User: What surface does this nanobody cover on its target, a DUF2071 domain-containing protein?

Model: It covers a long loop and the neighbouring strands. All structures and binding effects here are computed, and only experiments could confirm them.

User: The target sequence is: METVAGVEALTVWIGVERFDNGADVRVRVRFFADRPHEVEVAGFANAASVPLSHLILTATMGNWARLRRLHLADRIVTAAELWPDFSGTAFAEHARFPLSELSREDGAAIVSATGDEEDPWSVEYSPDTATHWRFLGRRAAQTWRVDDPHPELEAVVNARWSYWASASPIPGGPAYENFEIIEPFRQGAAFRFSVEEVRPPE

The starting binder, numbered sequentially and not by an antibody scheme, is: EVQLVESGGGLVQAGGSLRLSCAASGSISGIRARGWYRQAPGKQRVVVASIDSGGITEYSNSVKGRFTISRDNAKNTVYLQMNSLKPEDTAVYYCWLVDLLRRNYWGQGTQVTVSS

Backbone model:
Amino acid sequence: METVAGVEALTVWIGVERFDNGADVRVRVRFFADRPHEVEVAGFANAASVPLSHLILTATMGNWARLRRLHLADRIVTAAELWPDFSGTAFAEHARFPLSELSREDGAAIVSATGDEEDPWSVEYSPDTATHWRFLGRRAAQTWRVDDPHPELEAVVNARWSYWASASPIPGGPAYENFEIIEPFRQGAAFRFSVEEVRPPE
Amino acid sequence: EVQLVESGGGLVQAGGSLRLSCAASGSISGIRARGWYRQAPGKQRVVVASIDSGGITEYSNSVKGRFTISRDNAKNTVYLQMNSLKPEDTAVYYCWLVDLLRRNYWGQGTQVTVSS
């Protein structure tokens, strides 16, 4: 445990096995006491690493939360709009959104994915999907926040018609599965990811 | 730059077979997945089959059991064996590849026409 800018934080360093392409990295993960639903992730190239071109951070398993609405600066984009005839168990192709389409708050880039179900607490999961991936039956929001975004930052999504590792269809149609942030690599650049419960409408 | 070159399309009678091939060339930053999409007249391009870097295959419901995707990594080529073809399989078939930076690459498309 340590103090960062006056806030108690848990810092975890993760050593990553060197990749076959010569990338040699470590990852810093931080959890802040005043932001319990958020994780900060930063990547670092070790001295032995080949030059790194890009950093990719992936939030996976979004399709279990049935996140279908991607919140951009001026519009909400749905999985059904991006892939209107999508079916089967294959991944949809990736859709990319540049920094210019993302919301900004005090210079930070912000992009969120949310659900669209009227009553997410009543949605049942197929028996073949119910074990390690069970969602709480609550609406959730997933958010990337990048305080100092690279000009080439992109948000990237894909989707599936079925739950991951399953042939069971997602109730209500395809949902975002991978929710990614991609930018050119910069030593120690930090990215914040949060999962927050969306309260039921009153 | 990545280039994808398809071959093997054509005209075939219902119940027949075709084998599509797609060779990839150029500077590839690593392959996340590759496969085949198709676009029927007046319709959106939709996925047919895919194979990921670990060899896991996926198929659309409309082709499962009839089509088989395979690859030859030494030749940087992916194949689609299409058996028991039906008129509703008539479409332009596109080779597809996605790299480790999530960039999509497409072939020029090859016409498959299945006559009744």

Each trial mutates the incumbent, the best binder so far. What is the expected outcome of Glu58 to Asp?

Model: Binding is likely comparable, so the start remains the incumbent. In CDR2, Glu58 hydrogen-bonds to target Thr89, rests against Thr89 and Ala90, and forms a salt bridge with Arg160. The shorter Asp keeps the hydrogen bond and Ala90 contact but loses the bridge, which therefore seems dispensable.

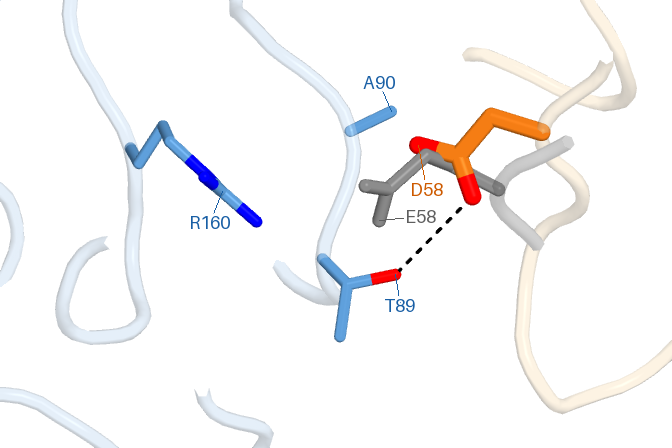
Glu58 to Asp near target Thr89, Ala90 and Arg160, with the old side chain gray, the new orange and target residues blue. Only one of the repeated predictions is pictured each time, with dashes for its possible hydrogen bonds; a bond that most other predictions lack is treated as absent in the text.

User: What happens to binding with Ser50 to Gly, Arg102 to Lys and Arg103 to Thr together?

Model: It likely goes down, and all are dropped. Ser50 and Arg103 only graze the target, whereas Arg102 in CDR3 lies against target Ile56, His94, Val156 and Ile182 and pairs with Glu180. Lys keeps the charge but lacks the broad guanidinium group. That may matter, but the variant cannot be placed reliably and no mutation is isolated.

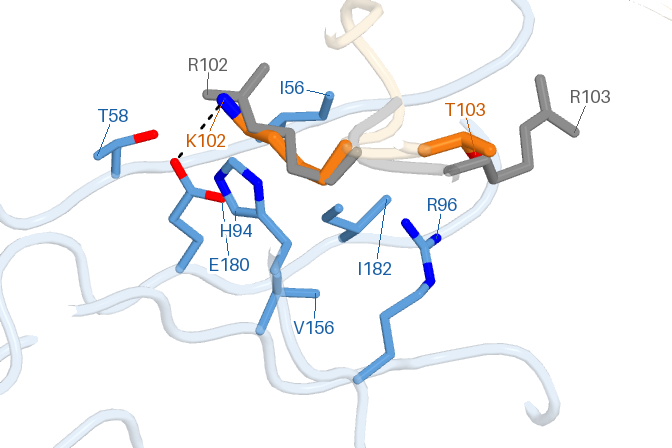
Arg102 to Lys and Arg103 to Thr near target Ile56, His94, Arg96 and Glu180.

User: Does Leu101 to Arg make a weaker binder?

Model: Yes, it is predicted to be weaker. Leu101 in CDR3 leans on target His54, and its backbone hydrogen-bonds to target Arg96. The variant's placement is uncertain, though a long, charged side chain plausibly fits here less well.

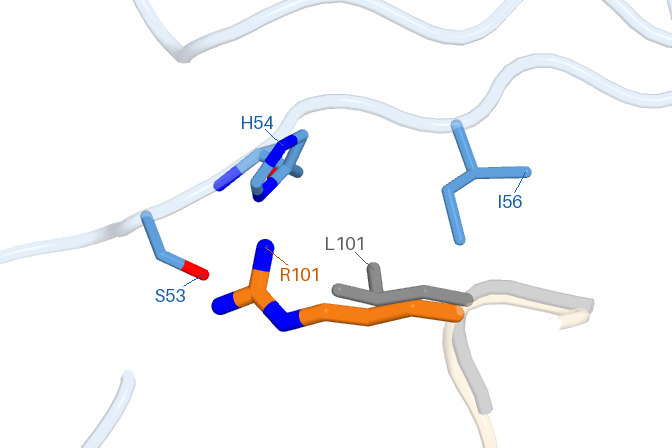
Leu101 to Arg, laid onto the earlier pose, near target Ser53, His54 and Ile56.

User: Claim: Leu101 to Trp binds better than the incumbent. Agree or disagree?

Model: Disagree; it is expected to bind worse, so Leu stays. No dependable binding arrangement emerges. Trp is hydrophobic too, but may be too large for Leu's place beside target His54.

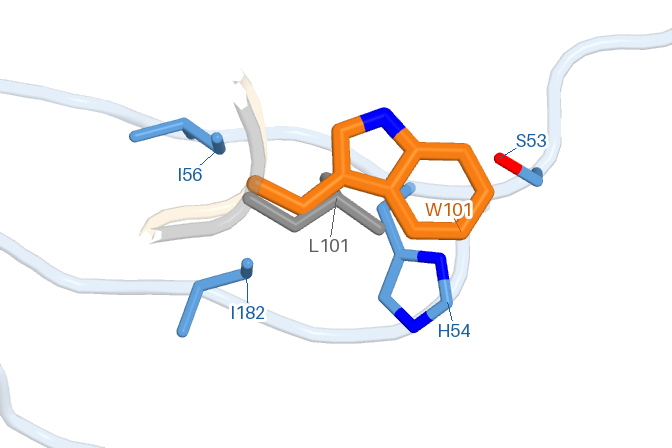
Leu101 to Trp near target Ser53, His54, Ile56 and Ile182.

User: Is the effect of Glu58 to His on affinity positive, negative or null?

Model: Positive, as modelled, and this becomes the incumbent. His gives up the bridge to target Arg160, still lies against Thr89 and Ala90, and hydrogen-bonds to the Thr89 backbone. A ring with a polar edge may suit this loop better than an acid.

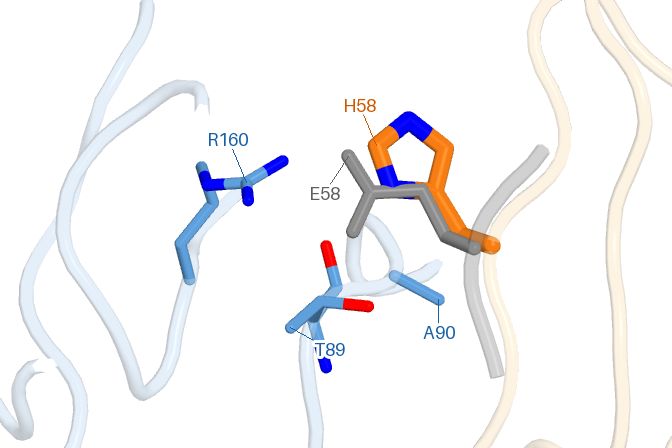
Glu58 to His near target Thr89, Ala90 and Arg160.

User: Good or bad for binding: Arg32 to Asn with His58 to Glu?

Model: Bad, by prediction, so neither is kept. In CDR1, Arg32 brushes target His94 and Asn178, while Asn reaches only His94. Glu58 trades the Thr89 contacts for a bond to the target's Ala90 backbone. Framework Tyr37 and Gln44 also lose packing against target Glu93 and Pro84. Either mutation could be responsible.

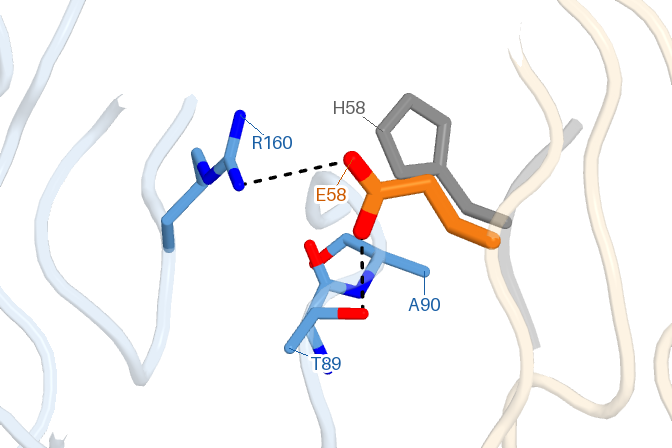
His58 to Glu near target Thr89, Ala90 and Arg160.

User: What should I expect from Arg32 to Leu, Leu101 to Tyr and Arg102 to His?

Model: Binding is likely greatly impaired, and the incumbent stands. The modelled placement is unreliable. His probably cannot match Arg102's reach or its salt bridge to target Glu180, but the other mutations may contribute.

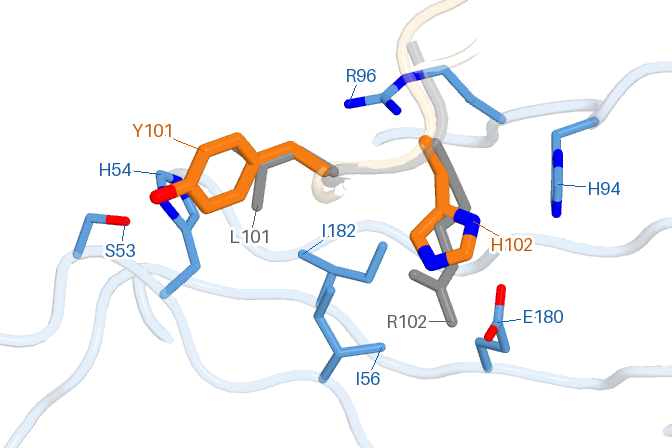
Arg102 to His and Leu101 to Tyr, laid onto the earlier pose, near target His54, Ile56, Arg96 and Glu180.

User: What happens to binding with Ser50 to Asn?

Model: It likely goes up, giving a new incumbent. Ser50 in CDR2 only skims target Ala90. Asn fits against Ala90 and Phe91 and hydrogen-bonds to the Phe91 backbone. Binder Ala33, His58 and Trp96 now meet Phe91 too, suggesting that the amide helps seat this exposed ring.

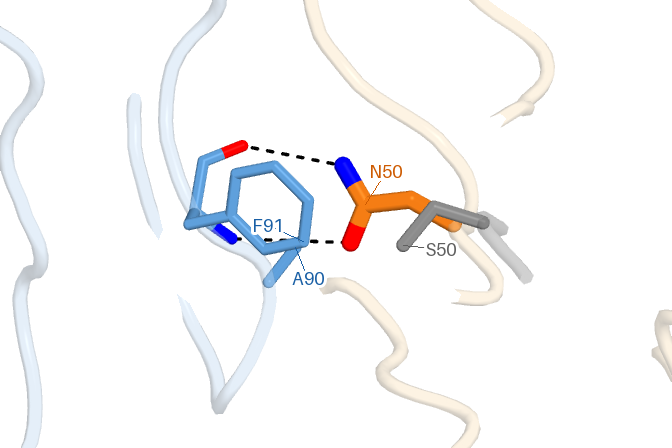
Ser50 to Asn near target Ala90 and Phe91.

User: Does Asn50 to Trp weaken binding?

Model: Yes, the predicted loss is large, and Asn stays. The variant finds no convincing position on the target. Trp probably crowds the space beside target Ala90 and Phe91.

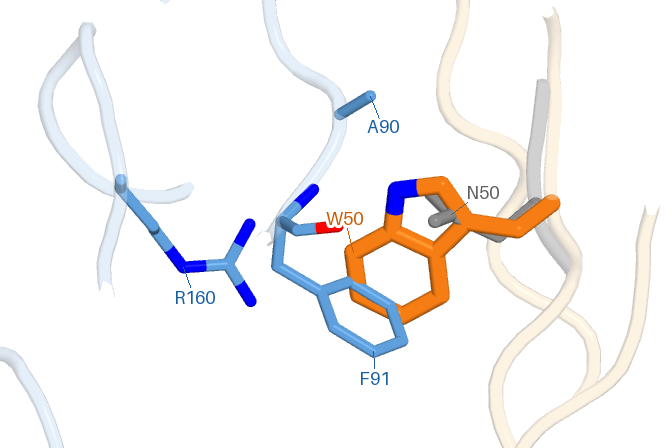
Asn50 to Trp, laid onto the earlier pose, near target Ala90, Phe91 and Arg160.

User: Claim: Asn50 to Asp binds better. Do you agree?

Model: No; computed binding is worse, so it is discarded. Asp is nearly the same shape but lacks the amide's hydrogen-bond donor, which may explain the lost bond to the target's Phe91 backbone. It only grazes Ala90 and Phe91, while binder Ala33 loses target Phe91 and binder Tyr37 loses contacts with target Glu93.

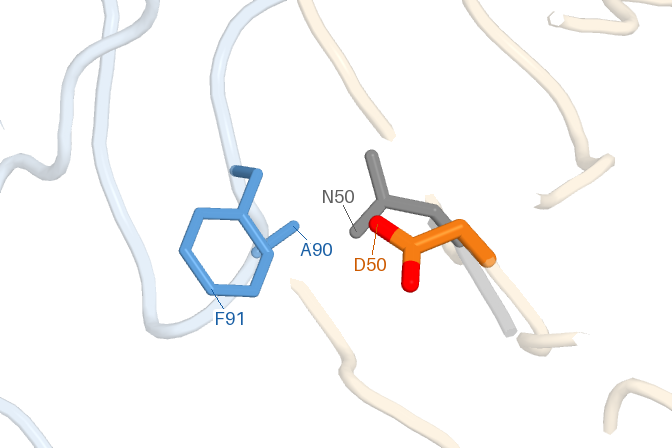
Asn50 to Asp near target Ala90 and Phe91.

User: Is Arg32 to Asn alone positive, negative or null for affinity?

Model: Negative, in the prediction, so Arg remains. Arg32 lightly touches target His94, Asn178 and Glu180, and Asn only His94. Reach or charge may help, but such faint contacts explain little.

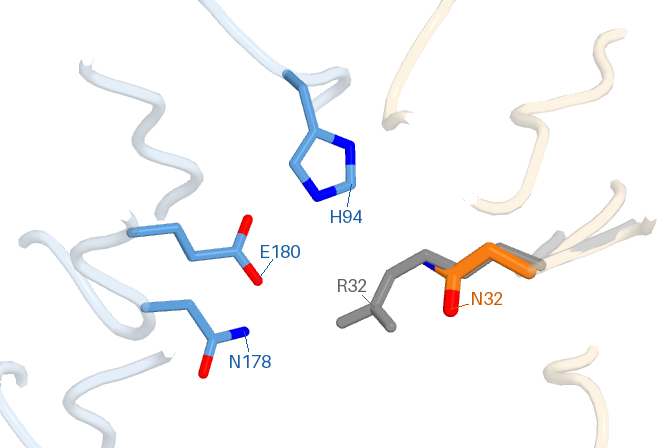
Arg32 to Asn near target His94, Asn178 and Glu180.

User: Good or bad for binding: Asn104 to Glu?

Model: Very bad, as computed, and it is dropped. Asn104 in CDR3 sits against target Glu93 and hydrogen-bonds to the His94 backbone. The variant's position is unresolved, but Glu would remove a donor and could repel Glu93.

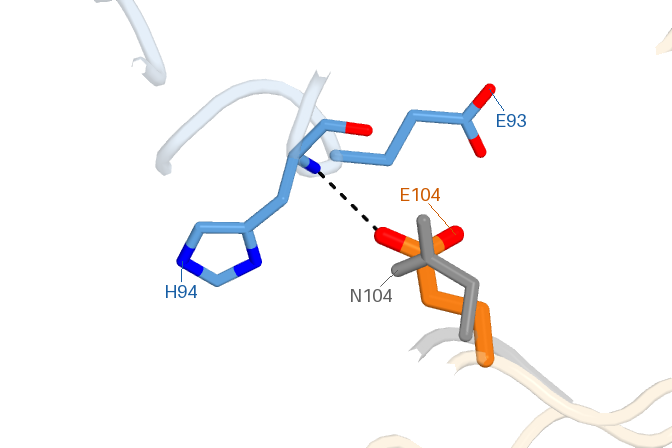
Asn104 to Glu near target Glu93 and His94.

User: What is the expected outcome of Asn50 to Ala?

Model: Binding is likely much impaired, so Asn stays. Ala makes no lasting target contact, binder Ala33 and His58 lose target Phe91, and binder Tyr37 loses packing on target Glu93. With Ser, Trp and Asp also behind, this site seems to need both the amide's size and its hydrogen bonding.

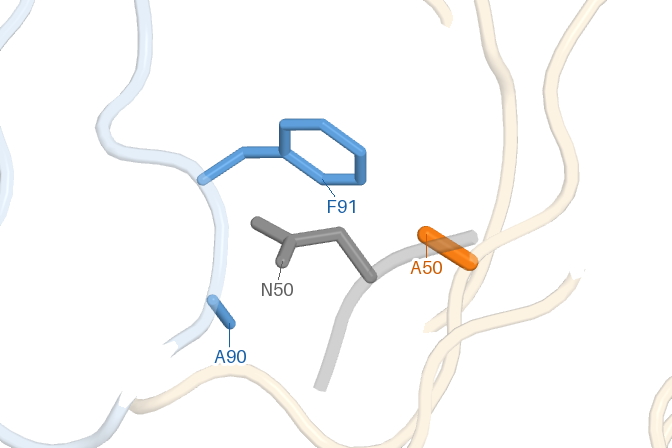
Asn50 to Ala near target Ala90 and Phe91.

User: What happens to binding with Leu101 to Tyr alone?

Model: It likely goes down, leaving the incumbent unchanged. Tyr keeps the contacts with target His54 and Arg96 and adds a hydrogen bond to Ser53, so contacts do not explain the loss. Arg, Trp and Tyr are all larger than Leu, hinting at a size limit.

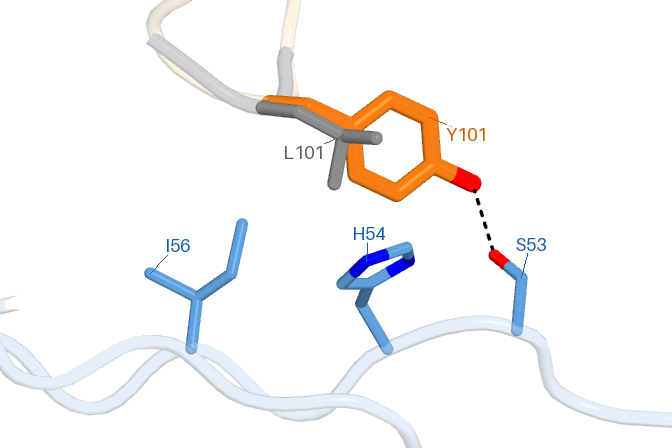
Leu101 to Tyr near target Ser53, His54 and Ile56.

User: Do Tyr59 to Trp and Val98 to Ser together make a weaker binder?

Model: No, a stronger one is predicted, and both are carried forward. Trp59 in CDR2 keeps Tyr's backbone bonds to target Thr89, adds one to the Ala90 backbone and packs against Thr89. In CDR3, Ser98 only brushes target His94, where Val made firmer contact. A closer fit along the loop may explain the gain, but neither mutation is tested alone.

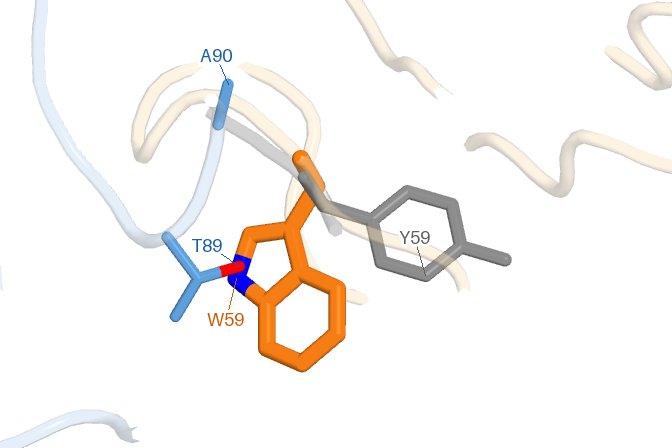
Tyr59 to Trp near target Thr89 and Ala90.

User: Claim: Arg32 to Trp, Ala33 to Gly and Ile56 to Asn together bind better. Agree or disagree?

Model: Agree, binding is predicted to improve, making this the incumbent. Arg32 by now rests on target His94, and Trp spans both His94 and Phe91. Gly33 gives up Ala's Phe91 contact, perhaps making room. Binder position 56 has no persistent target contact before or after. Binder Asp52 also meets target Phe91, and binder Ser98 hydrogen-bonds to target His94. Aromatic packing is a plausible cause, though the credit cannot be divided.

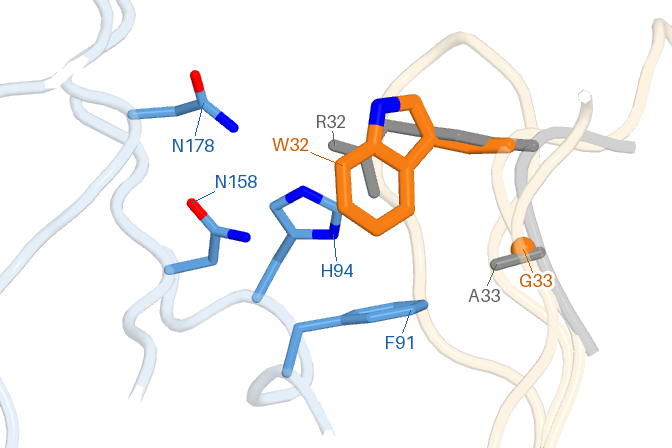
Arg32 to Trp and Ala33 to Gly near target Phe91, His94, Asn158 and Asn178.

User: Which design is best overall?

Model: This last one, with a confidently modelled interface and far better predicted binding than the start: EVQLVESGGGLVQAGGSLRLSCAASGSISGIWGRGWYRQAPGKQRVVVANIDSGGNTHWSNSVKGRFTISRDNAKNTVYLQMNSLKPEDTAVYYCWLSDLLRRNYWGQGTQVTVSS

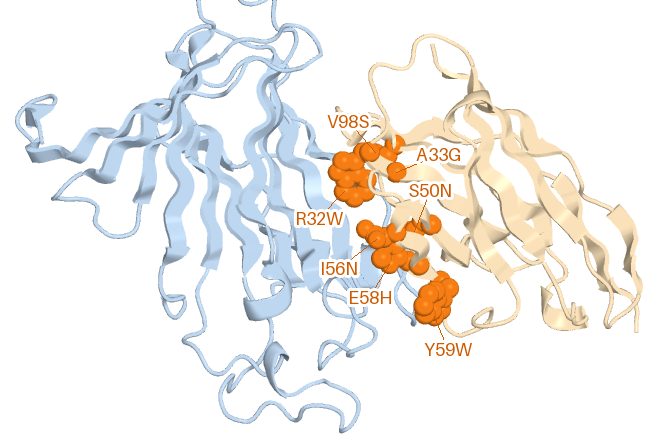
The final complex, with the target pale blue, the binder pale orange and side chains differing from the start as orange spheres.

User: What does this target want from a binder?

Model: The predictions favor a close fit to the target loop from Thr89 to His94. Its backbone takes hydrogen bonds from binder Asn50, His58 and Asn104 and from the main chain of Trp59, while binder Trp32 and Trp96 help surround target Phe91. Framework Tyr37 and Trp106 support target Glu93. Toward the strands, the favored designs keep a compact, hydrophobic Leu101 against target His54 and a long Arg102 paired with target Glu180.

The predictions disfavor larger residues at binder 101, a tiny, bulky or acidic residue at 50, Asn at 32 and Glu at 104. At binder 58, they prefer a hydrogen-bonding ring to a salt bridge.